The target is a DUF1272 domain-containing protein: MLEMRPDCERCGRDLPADKHGAFICSFECTFCADCADKLEERCPNCGGDLLDRPMREGPALAKFPASTERRHPGARG

The starting binder is an antibody Fv, numbered sequentially along each chain, with H: and L: marking its heavy and light residues and target residues left unprefixed: VH: EVQLVQSGGGLVKPGGSLRLSCAASGITFDGYLVSWVRQAPGKGLEWVSVIEKDDVIHYADSVKGRFTISRDNSKNTLYLQMNSLRAEDTAVYYCAREDDSSRRGDAFGYWGQGTLVTVSS VL: DIQMTQSPSSLSASVGDRVTITCRASQSVVHFLNWYQQKPGKAPKLLIYAASSLQSGVPSRFSGSGSETEFTLTISSLHPDDFATYYCQQTFLIRSLTFGQGTKVEIK

Folding the sequences together gives this model.
């Protein structure tokens, strides 16, 4: 099952499962669109592609919630 | 034509406060990565703080809780409020902004002239 | 945080020499490694961004190479204007934009 990670691994930007803009590799490393662009759509961990993450929303998200484990624990604001 | 002009430095006693200013002309701070970097006399560059383009803020551990970075987009000015100053905060402080052409590296292409902060009794 | 270690800390060289400065990161920074030049009393000047891209207006005798944890700044033929201190900086981990300790290039 696709793990919906809560933030960009590089910059810490929130990436809600019910919003566009997250990019993932085949191992589910997760980056925001801006970081994915700067990485030239290549995952720095596995070397594979970074592609748009499909959204999860509504009843599906309620039944299968996103991960709460932050991969970039930096402070905001 | 493009300038980052700094002001607000000087001599202050330990425990005191200063606010540094960095006014931009020819470029804007809004929507860009902006930072303060300091250099103690005879030492290397030390990153102090950053504001990301969507206003996320980070601080070096050595200044957390004492320094506050901010920007006023209406005045095109970056600030560093420094409280509870210590002797080890003595340095030249630079403001910097990322360059559009070097964004792929998040590199700082624009720098202020530097302002000296001296913390001494 | 990512520690950035430059080597050597200083070097002496003559005009026309090839100069190589290395920067090692404690963990991968991918290509998010920038090089700056600083002369006494002046602000830093960006030379190389994203490991190997030359900043506009910087002479082509400057080049950068490397990726992940090992990076090199090369000056192919040293000019009098190149006597300065050089710093690497990682920007992969944006919450801590750490610099190397610097490499001073002095006239022999």
């Amino acid at each position: 099952m696709l793990e919906m990670r809560p933030d960009c691994e590089r910059c810490g930007r929130d990436l809600p499962a019910d919003k566009h803009g997250a990019f993932i590799c085949s191992f589910e490393c997760t980056f925001c669109a801006d970081c994915a662009d700067k990485l030239e759509e290549r995952c720095p961990n596995c070397g594979g592609d970074l592609l748009d993450r499909p959204m999860r929303e509504g009843p599906a998200l309620a039944k299968f919630p996103a991960s709460t484990e932050r991969r970039h624990p930096g402070a905001r604001g | 034509e493009v300038q980052l002009v700094q002001s607000g430095g000087g001599l202050v006693k330990p425990g005191g406060s200063l606010r540094l200013s960095c006014a931009a002309s020819g470029i804007t701070f809004d929507g860009y990565l902006v930072s303060w970097v300091r250099q103690a006399p005879g030492k290397g560059l030390e990153w102090v703080s950053v504001i990301e383009k969507d206003d996320v803020i980070h601080y070096a551990d050595s200044v957390k809780g004492r320094f506050t970075i901010s920007r006023d987009n209406s005045k095109n000015t970056l600030y560093l409020q420094m409280n509870s100053l210590r002797a080890e905060d003595t340095a030249v402080y630079y403001c910097a902004r990322e360059d559009d052409s070097s964004r792929r590296g998040d590199a700082f292409g624009y720098w202020g002239q530097g302002t000296l902060v001296t913390v001494s009794s | 945080d990512i520690q950035m270690t430059q080597s050597p800390s200083s070097l002496s060289a003559s005009v026309g020499d090839r100069v190589t400065i290395t920067c090692r990161a404690s963990q991968s920074v991918v290509h998010f490694l920038n090089w700056y030049q600083q002369k006494p009393g002046k602000a830093p000047k960006l030379l190389i961004y994203a490991a190997s891209s030359l900043q506009s207006g910087v002479p082509s005798r400057f080049s950068g190479s490397g990726s992940e944890t090992e990076f090199t700044l090369t000056i192919s033929s040293l000019h009098p204007d190149d006597f300065a201190t050089y710093y690497c900086q990682q920007t992969f981990l944006i919450r801590s934009l750490t610099f190397g300790q610097g490499t001073k290039v002095e006239i022999k």

All structures and binding outcomes here are computed predictions, not measurements.

## Variant 1: Shifting charges

Could H:D55->Q/H:D106->K/L:F32->D give the binder a tighter hold? H:D55 has no lasting contact, H:D106 forms salt bridges with R10 and K38, and L:F32 rests against R10, K38 and L39.

No, the predicted hold is far looser, and no reliable pose emerges. A lysine facing two positive residues probably repels them, though losing the aromatic ring may also hurt.

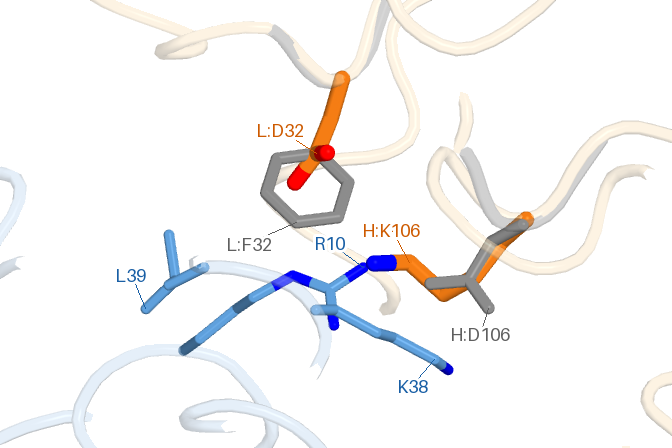
H:D106->K/L:F32->D beside R10, K38 and L39, with old side chains gray, new ones orange and target residues blue. Only one of the repeated predictions is pictured each time, with dashes for its possible hydrogen bonds; the text goes by what most predictions agree on, which may be fewer bonds.

## Variant 2: Tryptophan and serine in CDR-H2

Would you expect H:D54->W/H:H58->S to destabilise the complex? H:D54 makes a salt bridge with R13, while H:H58 lies against G74.

Yes, the complex is predicted to be less stable, and its geometry becomes uncertain. Tryptophan cannot replace the charge and serine offers little packing surface, so either could be responsible.

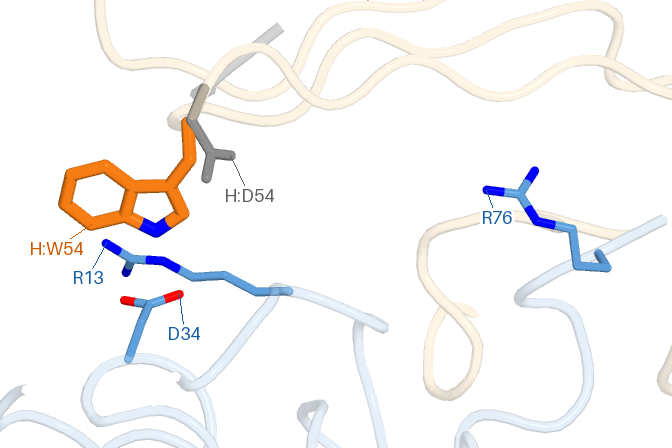
H:D54->W with R13, D34 and R76.

## Variant 3: Two light-chain rings

Does L:F32->L/L:F92->M improve binding over the parent sequence? Both rings touch R10. L:F32 also meets K38 and L39, while L:F92 meets P44 and hydrogen-bonds to R10 through its backbone.

No, predicted binding declines, with no clear placement for the binder. Both replacements are hydrophobic, which suggests that the shape of at least one ring matters too.

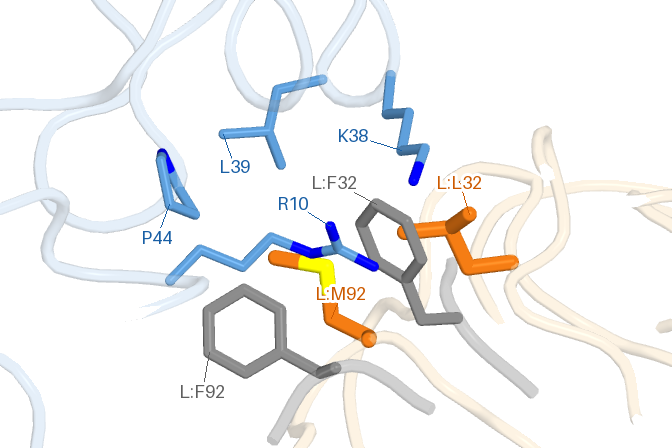
L:F32->L/L:F92->M among R10, K38, L39 and P44.

## Variant 4: Trimming a lysine, adding a ring

Is H:K53->A/L:L93->F predicted to be an improvement? H:K53 forms a salt bridge with D34, and L:L93 has no consistent partner.

No, it is roughly equal, so the parent sequence stays. The pose shifts, the D34 bridge disappears and L:I94 leaves R10, while the new ring meets P73. The gain may offset the losses.

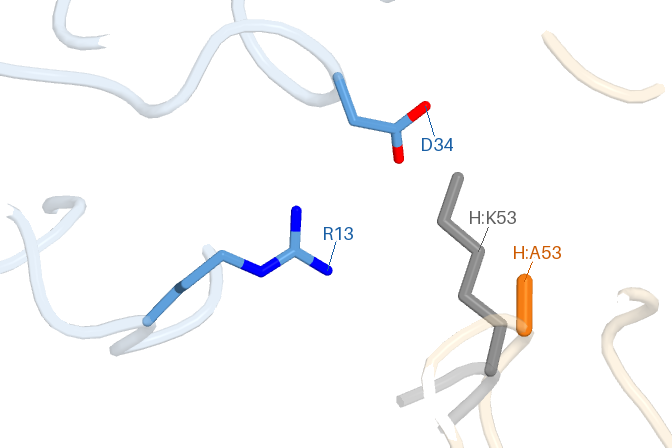
H:K53->A near R13 and D34.

## Variant 5: Glycine and tyrosine

Does H:D54->G/L:H31->Y hold the target more tightly? H:D54 pairs with R13, and L:H31 hydrogen-bonds to the backbone of K38.

Seemingly not; its modelled grip loosens, and the new contacts cannot be trusted. Glycine removes the charge facing R13, and tyrosine may be too long to reproduce the histidine's bond.

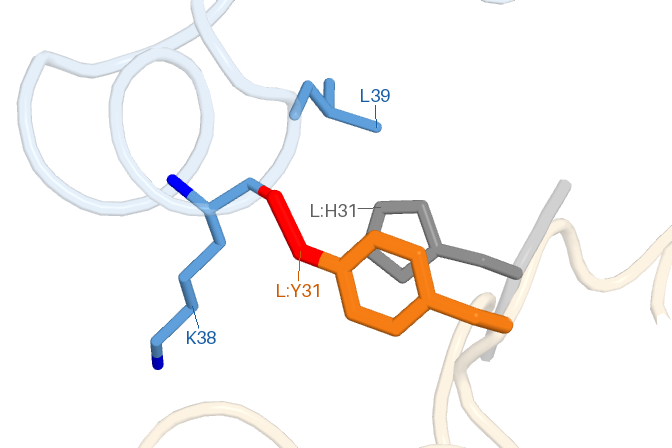
L:H31->Y beside K38 and L39.

## Variant 6: Reshaping hydrophobic side chains

Could H:V56->F/L:I94->L tighten the binder's hold? H:V56 only grazes A75, R76 and G77, while L:I94 leans on R10.

Yes, the predicted hold is far tighter, and this becomes the parent sequence. H:F56 nestles against G12, H72, G74, A75 and R76, and L:L94 reaches both R10 and C11. The backbones of H:D54, H:D55 and H:I57 gain hydrogen bonds to R76, G77 and A75, respectively. Engaging the target's C-terminal tail plausibly helps, but the leucine's share cannot be separated out.

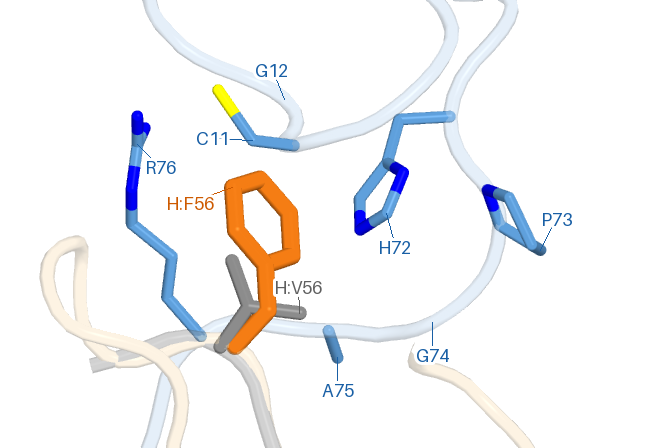
H:V56->F with C11, G12 and the stretch from H72 to R76.

## Variant 7: A reversion and two CDR-L3 changes

Would you expect H:F56->V/L:T91->D/L:R95->G to destabilise the complex? H:F56 spans G12 and the tail, the L:T91 backbone bonds to R10, and L:R95 sits against P73.

No, the complex is predicted to be more stable, and all three changes carry forward. In a shifted pose, H:V56 meets G12 and R13, L:D91 keeps the backbone bond, and L:G95 skims H72. H:H58 gains a hydrogen bond to the C11 backbone, although bonds to H72 and R76 are lost.

H:K53 also escapes the like charge of K38. That relief, or a less positive CDR-L3 near R10, may explain the gain. The ring at H:56 is evidently dispensable here.

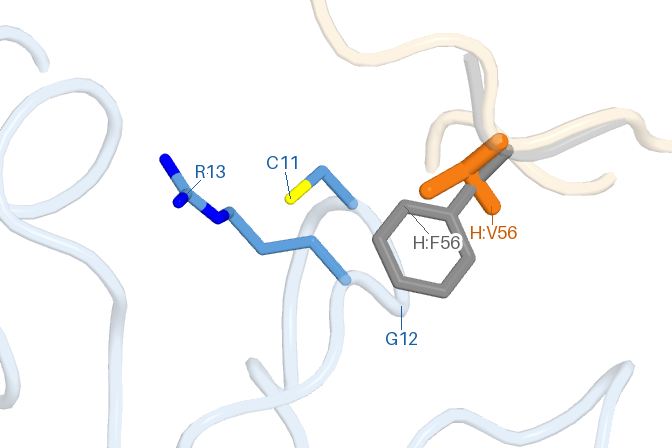
H:F56->V next to C11, G12 and R13.

## Variant 8: Three nonpolar replacements

Compared with the parent sequence, does H:D54->L/H:D106->F/L:F32->V improve binding? H:D54 bridges to R13 and H:D106 to R10 and K38, while L:F32 covers R10, K38 and L39.

No, computed binding declines sharply, leaving no dependable pose. A likely cause is that these basic target residues lose acidic partners just as the neighboring ring is removed.

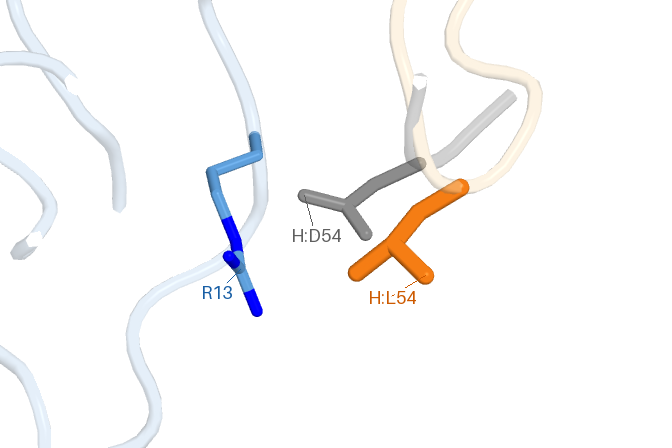
H:D54->L beside R13.

## Variant 9: Two polar replacements

Is H:H58->S/L:F32->Q predicted to beat the parent sequence? H:H58 bonds to the C11 backbone, and L:F32 contacts R10, K38 and L39.

No, it is a large step backward, with no convincing model of the complex. Serine may be too short to reach C11, and glutamine probably packs less well than a ring against the hydrocarbon parts of arginine, lysine and leucine.

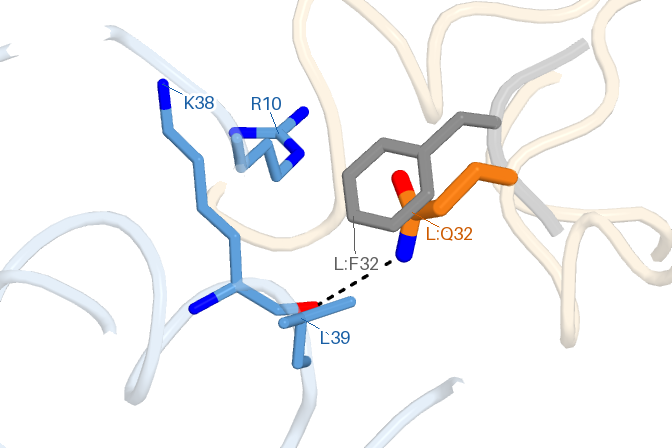
L:F32->Q facing R10, K38 and L39.

## Variant 10: Backbone flexibility

Does H:E52->P/L:L94->G/L:G95->P grip the target more tightly? H:E52 brushes R13 and L:G95 brushes H72. L:L94 presses against R10 and C11 and shares a backbone hydrogen bond with R10.

Seemingly not; the predicted grip is much looser, and the pose is unresolved. Glycine removes the leucine's packing surface, while the prolines may bend their loops out of shape.

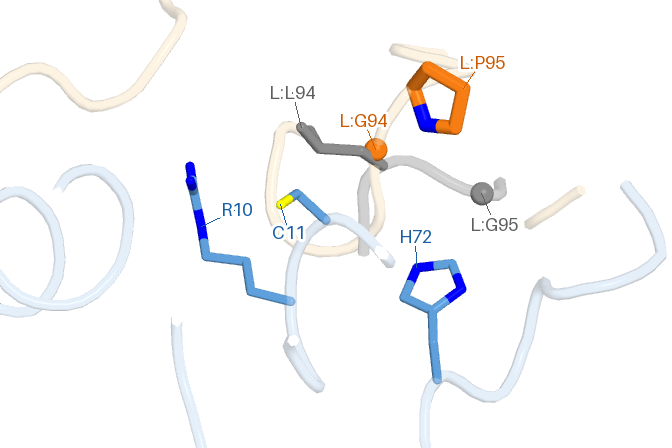
L:L94->G/L:G95->P near R10, C11 and H72.

## Variant 11: Larger side chains

Could H:S102->R/L:F32->W provide a tighter hold? H:S102 only just reaches K38, which L:F32 contacts along with R10 and L39.

No, the computed hold is far looser, with no trustworthy arrangement to inspect. Tryptophan may crowd the site, and arginine may bring unwelcome positive charge near K38.

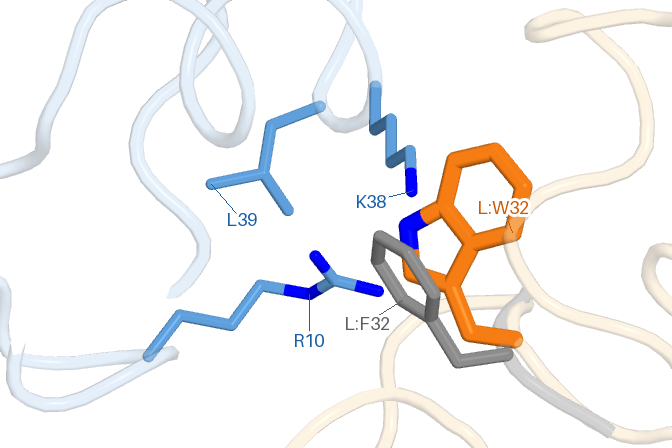
L:F32->W with R10, K38 and L39.

## Variant 12: Like-charge swaps and a glycine

Would you expect H:E52->G/H:D54->E/H:R103->K to destabilise the complex? H:D54 lies against R13 and forms a salt bridge with it. H:E52 merely grazes R13, as H:R103 does D37 and K38.

No, predicted stability stays about the same, and the parent sequence is kept. H:E54 preserves the bridge, H:G52 and H:K103 make no lasting contacts, and some packing at D34, G12 and R13 is lost. Charge seems to matter more than exact length at H:54.

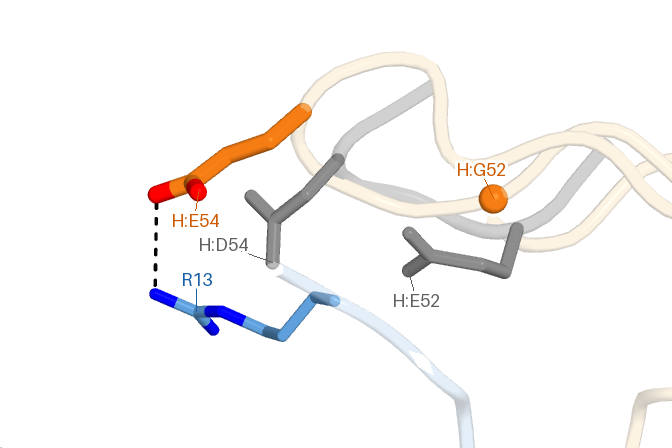
H:E52->G/H:D54->E around R13.

## Variant 13: Methionine and phenylalanine in CDR-H2

Does H:E52->M/H:H58->F bind better than the parent sequence? H:E52 has only glancing contact with R13, and H:H58 hydrogen-bonds to the C11 backbone.

Yes, predicted binding improves, making this the parent sequence. H:F58 trades the hydrogen bond for packing against G12, H72, G74, A75 and R76, while H:M52 lightly touches C11. H:I57 and H:Y59 gain backbone bonds to G77 and A75, respectively, and H:V56 leaves G12.

The ring meets the same residues that H:F56 does in variant 6, suggesting that this patch suits an aromatic face, though the methionine may contribute too.

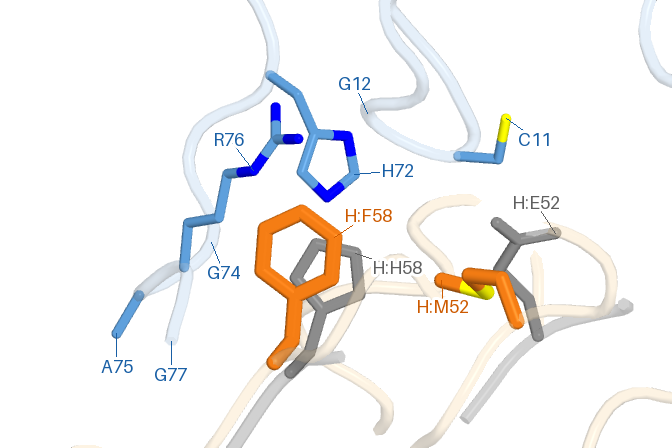
H:E52->M/H:H58->F with C11, G12, H72 and G74 through G77.

## Variant 14: An acid and a hydroxyl

Is H:G105->E/L:F32->Y predicted to be an improvement? H:G105 sits at the fringe of R10 and K38, while L:F32 rests on both and on L39.

No, it is a large step backward, and the binder finds no reliable position. An acid near two basic residues looks attractive, but this spot may need glycine's small size or flexibility. Tyrosine's hydroxyl could also fit poorly.

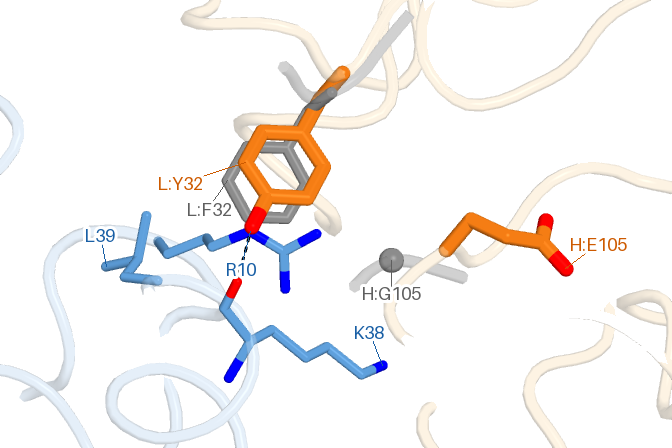
H:G105->E/L:F32->Y beside R10, K38 and L39.

## Variant 15: Leucine and tyrosine

Does H:I57->L/H:E98->Y hold on more tightly? H:I57 shares a backbone hydrogen bond with G77, and H:E98 scarcely reaches K38.

Seemingly not; its modelled grip loosens. The G77 bond survives and H:Y98 finds no steady partner. Elsewhere, H:V56 moves from R13 to R76, L:V30 moves from P44 to L39, and H:D106 loses its bridge to R10. That indirect loss may account for the decline.

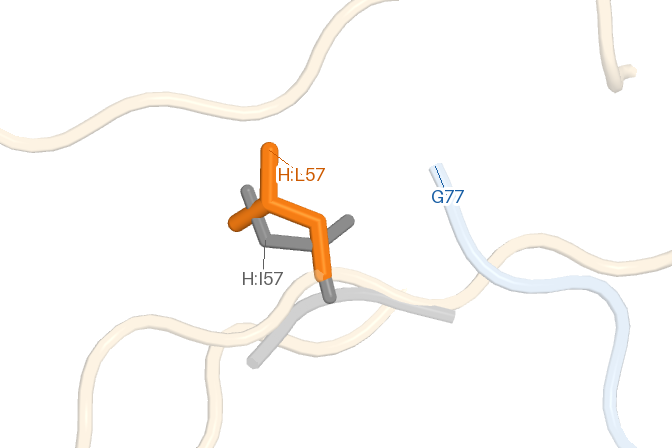
H:I57->L next to G77.

## What this target wants

The best design is variant 13, predicted to bind far better than the start. It carries H:E52->M/H:H58->F/L:T91->D/L:I94->L/L:R95->G.

Its sequence is: VH: EVQLVQSGGGLVKPGGSLRLSCAASGITFDGYLVSWVRQAPGKGLEWVSVIMKDDVIFYADSVKGRFTISRDNSKNTLYLQMNSLRAEDTAVYYCAREDDSSRRGDAFGYWGQGTLVTVSS VL: DIQMTQSPSSLSASVGDRVTITCRASQSVVHFLNWYQQKPGKAPKLLIYAASSLQSGVPSRFSGSGSETEFTLTISSLHPDDFATYYCQQDFLLGSLTFGQGTKVEIK

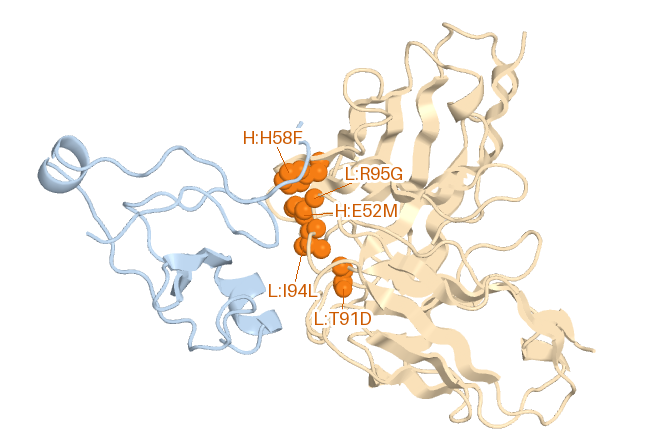
The final complex, with the target pale blue, the binder pale orange and side chains that differ from the start as orange spheres.

The predictions favor acids facing the target's basic residues: H:D106 for R10 and K38, L:D91 for R10, and aspartate or glutamate at H:54 for R13. Conversely, H:R104 pairs with E40 and H:K53 with D34, though the latter bridge appears negotiable.

They also favor well-fitted hydrophobic groups: phenylalanine at L:32 against R10, K38 and L39, phenylalanine at L:92 against P44, and leucine at L:94 against R10 and C11. A phenylalanine at H:58 engages G12 and the tail, flanked by backbone bonds from H:I57 and H:Y59.

The changes to avoid appear to be removing the bridging acids, shrinking H:58 to serine, and disturbing the CDR-L3 backbone that holds R10. Every variant replacing L:F32 also fares worse, even with another aromatic. Since changes always come in groups, each of these preferences remains an inference.